# Nanobody contacts with an RNA 2',3'-cyclic phosphodiesterase

The target is RNA 2',3'-cyclic phosphodiesterase from Microbulbifer thermotolerans.

Target sequence: MQKKPKELDKGISRLFIGVRPDQDTQQRLDELVEQCRQQLGTKKCKQVRWTKPENRHLTLAFLGATPDKLIPLIREQLTQIGSYLPACCGQINSIASFPHPHSPGLAAELANNPDLQRMHETCRQLMLSLDMKPESAAFRPHFTLARSRNGFAELSPQVLNITVSLGNITLYKSHTSQAGSRYSSLFAIELEGSR

Starting nanobody, numbered sequentially: QVQLVESGGGVVQTGDSLMLSCTVSGHTSNIIYMGWFRQTPRKQREFVAAIDVDDGTTIYGNSVKGRFTVSRDNAKNMVYLRMNSLKPEDTAVYFCAVLELTGETYDLDNYKFYWGQGTQVTVSS

All structures and binding effects here are computed estimates, untested by experiment.

## CDR3 and CDR1

Binder Thr105, in CDR3, only grazes target Pro5. Is the predicted effect of T105W on affinity positive, negative, or null?

Result: Strongly negative. The candidate cannot be placed reliably on the target, so no contacts explain the loss. Tryptophan may simply be too bulky here.

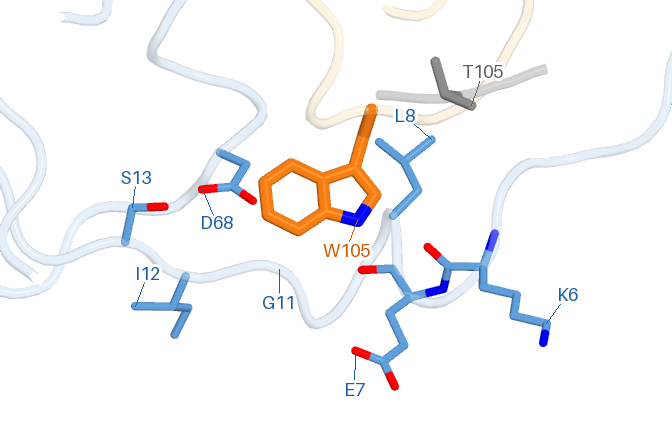
T105W overlaid on the earlier pose near target Glu7, Leu8 and Asp68, with the old side chain gray, the new one orange and target residues blue. The close-ups each come from a single predicted structure, whose polar contacts are dashed; only those that persist from model to model count as bonds in the text.

Binder Phe113, also in CDR3, rests against target Leu73 and Glu76. Does F113L weaken the modelled interaction?

Result: Yes, greatly. Leucine keeps Glu76 but loses Leu73, while binder Tyr106 picks up target Asp9. The smaller side chain probably covers this helix less well than a ring.

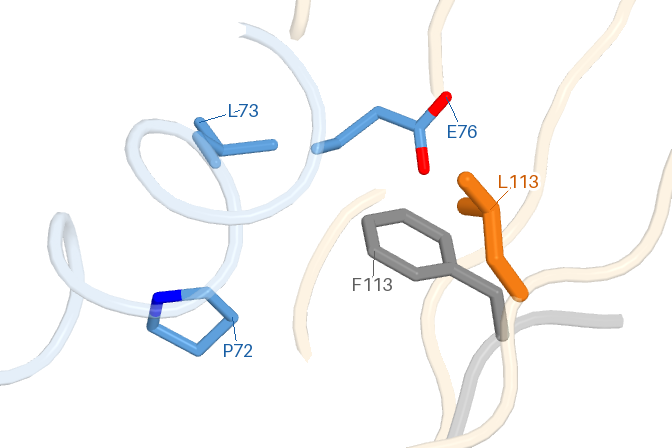
F113L beside target Pro72, Leu73 and Glu76.

In CDR1, binder Tyr33 lies against target Lys69 and Leu73. If the binder carried Y33E, would its predicted binding get stronger?

Result: No, it would weaken sharply, and no dependable pose emerges. Glutamate could in principle pair with lysine, but it likely cannot replace a ring covering leucine and the lysine's hydrocarbon stem.

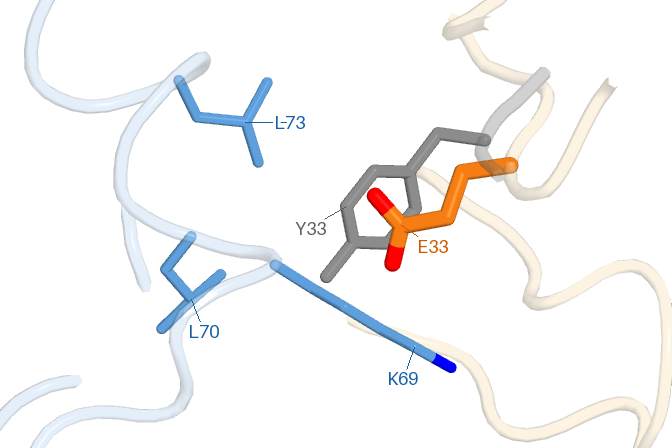
Y33E with target Lys69, Leu70 and Leu73.

The next candidate changes the same tyrosine along with CDR3 Glu104, which brushes target Pro5. Is the target expected to be bound less tightly after Y33F and E104D?

Result: Yes, far less tightly. Phe33 keeps Lys69 but loses Leu73, and Asp104 has no stable contact. Binder Asp54 also loses its salt bridges to target Lys4 and Lys69. The tyrosine hydroxyl may matter, but the two replacements cannot be judged separately. The starting sequence remains the working design.

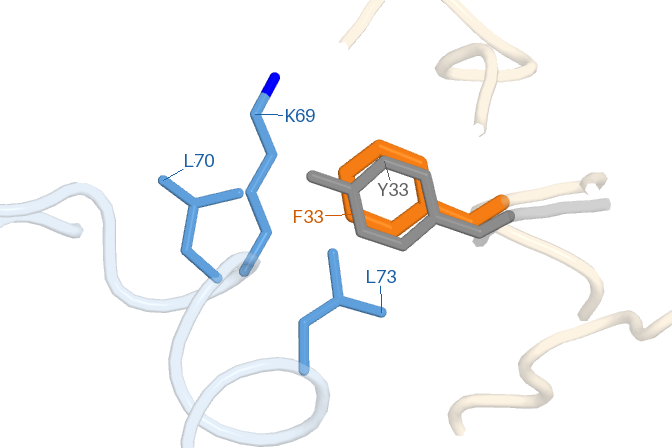
Y33F with target Lys69, Leu70 and Leu73.

## CDR2 near target Leu130

Binder Ile59 contacts target Leu130, at the end of a helix. Is the computed effect of I59L on affinity positive, negative, or null?

Result: Positive, and I59L enters the working design. Leucine reaches both Leu130 and Asp131, and binder Lys65 gains a hydrogen bond to the backbone of target Leu128, although salt bridges to target Glu76 and Lys4 drop out. Branching farther from the backbone probably lets leucine fit this surface better.

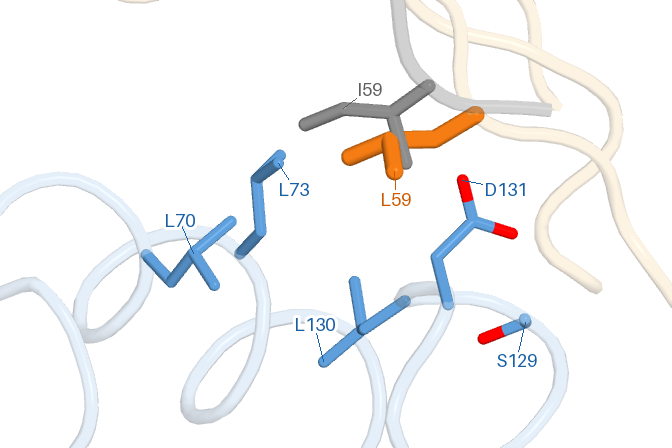
I59L among target Leu73, Ser129, Leu130 and Asp131.

Its neighbor, binder Thr58, makes only glancing contact with target Asp131. Does T58S weaken the predicted interaction?

Result: No, it is essentially unaffected, and the working design stays. Serine is equally peripheral, suggesting that threonine's methyl group contributes little.

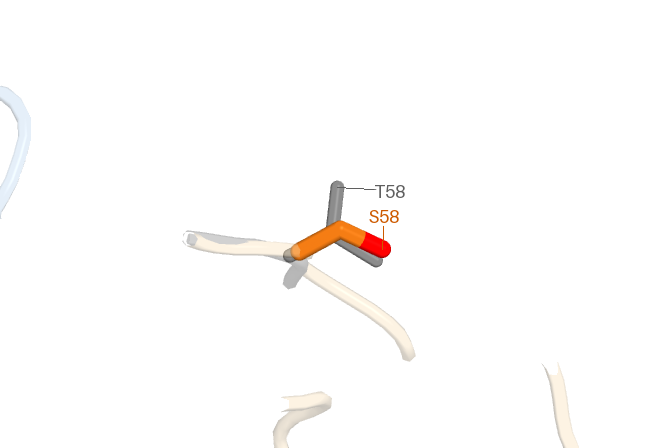
T58S, with no target residue close enough to be drawn.

## CDR3 near target Pro5 and Asp68

In the working design, binder Tyr106 leans on target Asp68 and Lys69. With Y106I, would modelled binding get stronger?

Result: No, it would stay about the same, so tyrosine remains. Isoleucine keeps Asp68 and trades Lys69 for Pro72. An aromatic ring seems unnecessary here.

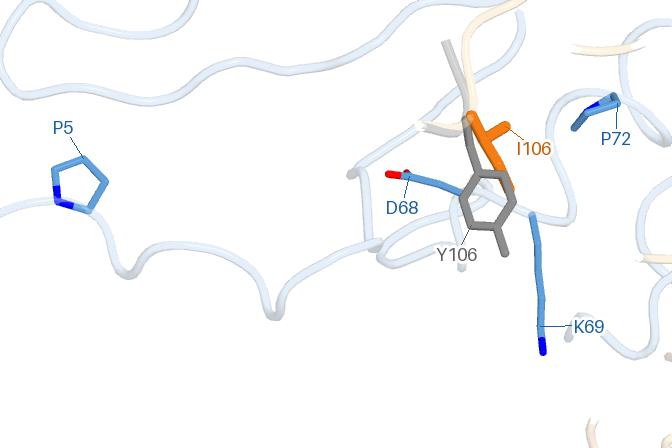
Y106I with target Pro5, Asp68, Lys69 and Pro72.

Binder Leu101 sits against target Pro5. Is the target predicted to be bound less tightly after L101P?

Result: Yes, less tightly. Proline still touches Pro5 and some contacts appear elsewhere, so contacts do not explain the decline. Proline's constrained backbone may distort CDR3.

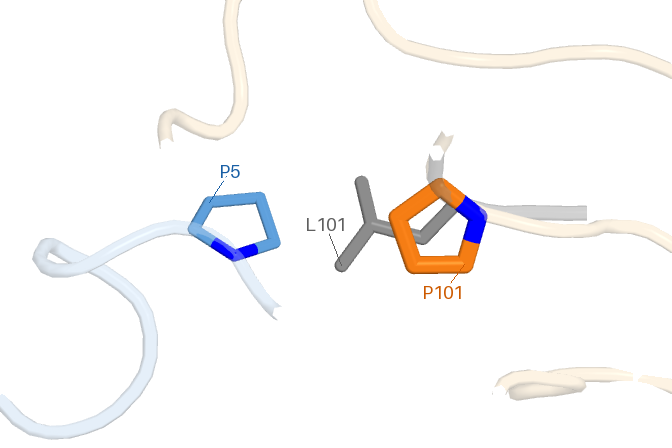
L101P beside target Pro5.

Binder Tyr106 still meets target Asp68 and Lys69. Is the predicted effect of Y106G on affinity positive, negative, or null?

Result: Positive, and Y106G joins the working design. Glycine hardly reaches Asp68, but the nanobody shifts. Its Tyr33 gains target Leu70, and its framework Gln44 moves from target Tyr84 to Gln80 and Ser83. Since isoleucine changed little, removing the side chain altogether may be what lets the binder settle differently.

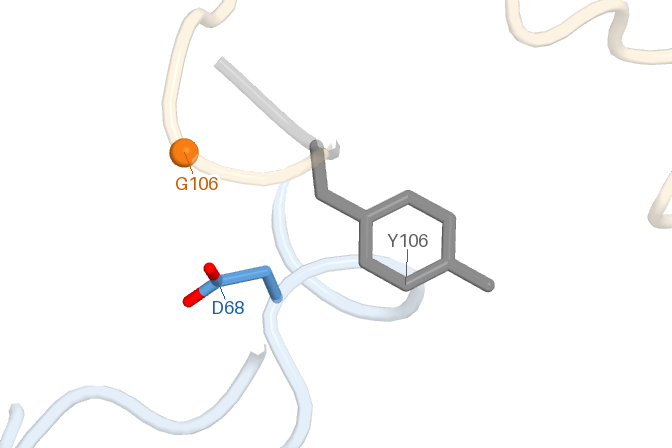
Y106G near target Asp68, with the old binder overlaid on the new pose.

## Around target Lys69

Binder Asp52, in CDR2, forms a salt bridge with target Lys69. Does D52Y weaken the computed interaction?

Result: Yes, greatly. Tyrosine lies against Lys69 and hydrogen-bonds to its backbone, but the charge pair is gone. The pose shifts, and binder Tyr33 loses target Lys69 and Leu70. A small, acidic residue probably suits the lysine while leaving room for Tyr33.

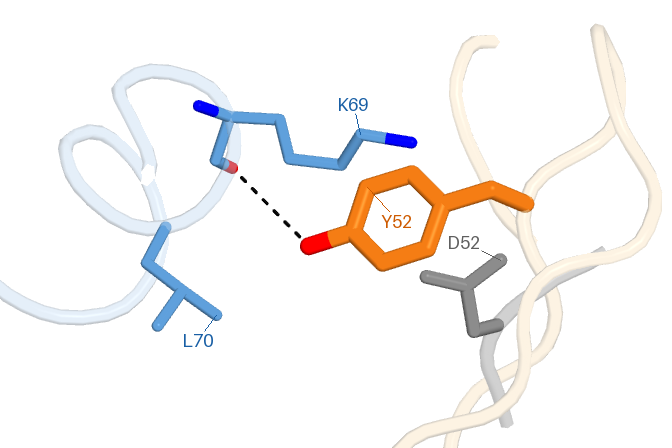
D52Y with target Lys69 and Leu70.

Binder Asp54, in CDR2, now has no lasting target contact, while CDR3 Tyr111 touches target Lys69 and Pro72. If the binder carried D54Y and Y111F, would its predicted binding get stronger?

Result: Yes, and both enter the working design. Tyr54 spreads across target Gln2, Lys3, Lys4, Pro5 and Leu8, while Phe111 keeps the same partners. Binder Ile32 and Leu101 also gain target Leu8. The ring's broad contact with the N-terminal segment is a plausible cause, but neither replacement is tested alone.

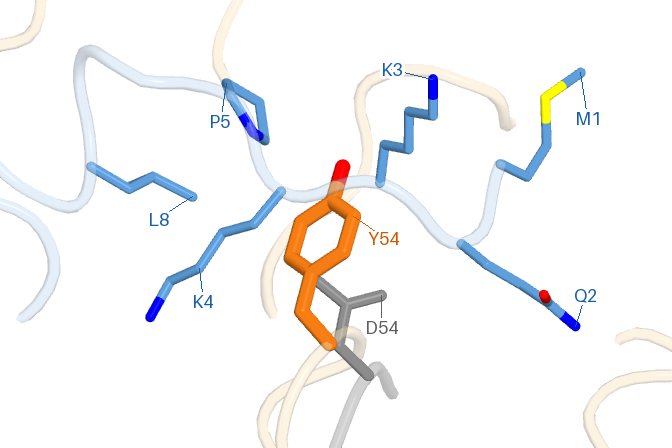
D54Y beside target Gln2, Lys3, Lys4, Pro5 and Leu8.

## Binder position 59 and nearby loops

Binder Leu59 spans target Leu130 and Asp131. Is the target expected to be bound less tightly after L59I?

Result: Yes, far less tightly. Isoleucine touches only Leu130, and binder Arg45 loses a salt bridge to target Glu76 that had reappeared. The two isomers are similarly hydrophobic, which points to shape as the reason.

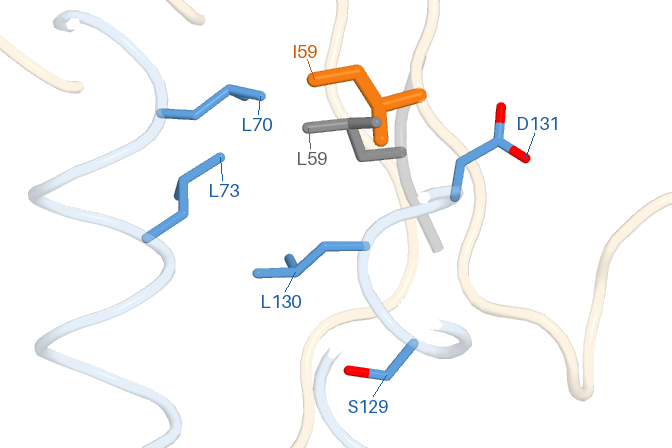
L59I among target Leu73, Ser129, Leu130 and Asp131.

Binder Ser29, in CDR1, has no consistent target partner. Is the modelled effect of S29L on affinity positive, negative, or null?

Result: Essentially null, so serine stays. Leucine finds no steady partner either, and probably lies too far from the target to help.

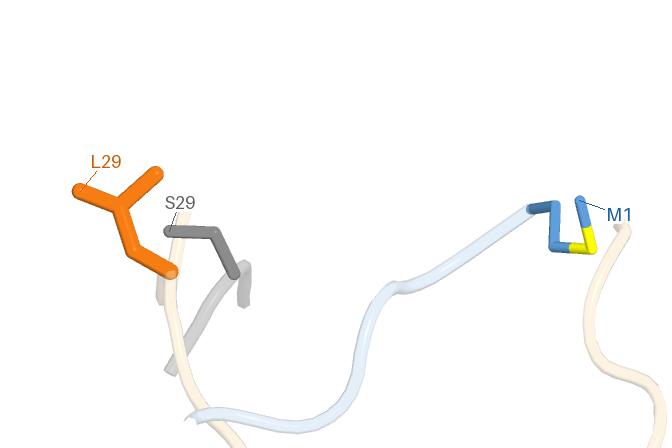
S29L near target Met1.

Binder Leu59 still contacts target Leu130 and Asp131. Does L59N weaken the predicted interaction?

Result: Yes, it does. Asparagine keeps Leu130 and hydrogen-bonds to Asp131, and other polar contacts form nearby. However, binder Tyr33 loses target Leu70, and binder Phe113 loses target Leu73. The added polar bonds apparently fail to make up for poorer hydrophobic packing.

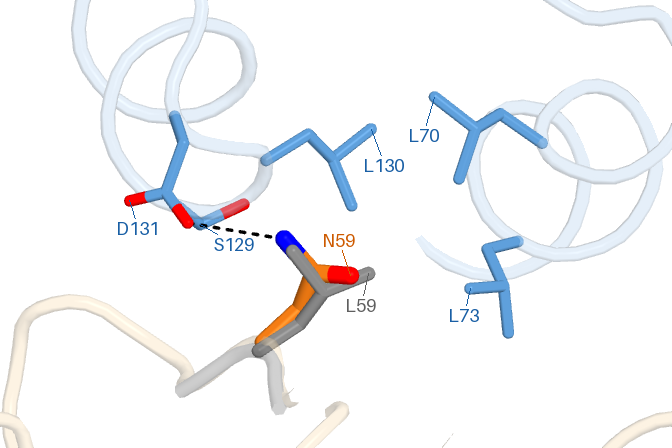
L59N among target Leu73, Ser129, Leu130 and Asp131.

Another candidate changes that leucine together with CDR3 Glu100, which has no stable target contact. With L59I and E100A, would computed binding get stronger?

Result: No, it would weaken sharply. Ile59 again misses Asp131, Ala100 finds no steady partner, and binder Tyr33, Tyr54 and Trp115 each lose a contact. L59I alone produces a large decline, so it could account for this one, and E100A brings no evident rescue.

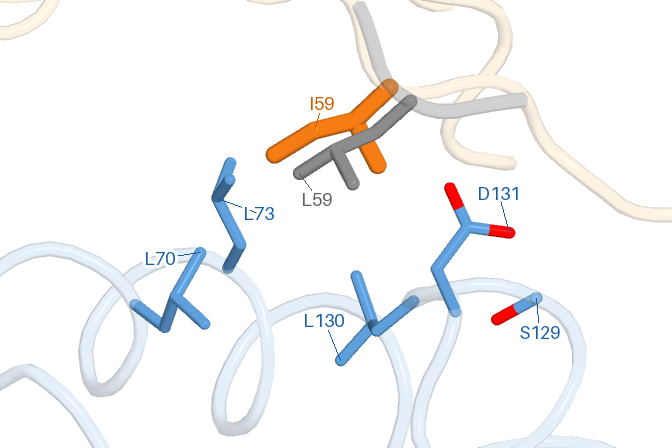
L59I with target Leu70, Leu73, Leu130 and Asp131.

## The whole interface

The best design carries D54Y, I59L, Y106G and Y111F. It has a confidently modelled interface and is predicted to bind far better than the starting nanobody.

Final sequence: QVQLVESGGGVVQTGDSLMLSCTVSGHTSNIIYMGWFRQTPRKQREFVAAIDVYDGTTLYGNSVKGRFTVSRDNAKNMVYLRMNSLKPEDTAVYFCAVLELTGETGDLDNFKFYWGQGTQVTVSS

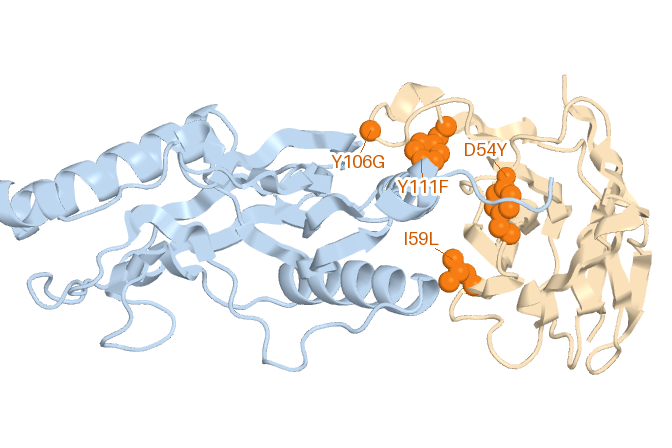
The final complex, with the target pale blue, the binder pale orange and the changed side chains as orange spheres.

## What this target wants from a binder

The predictions favor aromatic cover for the target helix running from Lys69 to Glu76, supplied by binder Tyr33 and Phe113. They also favor keeping binder Asp52 paired with target Lys69. Framework Arg45 forms another salt bridge, to target Glu76, though no replacement probes it.

At binder position 59, leucine is preferred against target Leu130 and Asp131. Tyr54 along the target's N-terminal segment and Phe111 against Lys69 and Pro72 are favored as a pair. Glycine does best of the residues tried at binder position 106, while the replacements at 29 and 58 make little difference.

The predictions argue against glutamate at binder position 33, tyrosine at 52, isoleucine or asparagine at 59, proline at 101, tryptophan at 105 and leucine at 113. They also disfavor combining Y33F with E104D.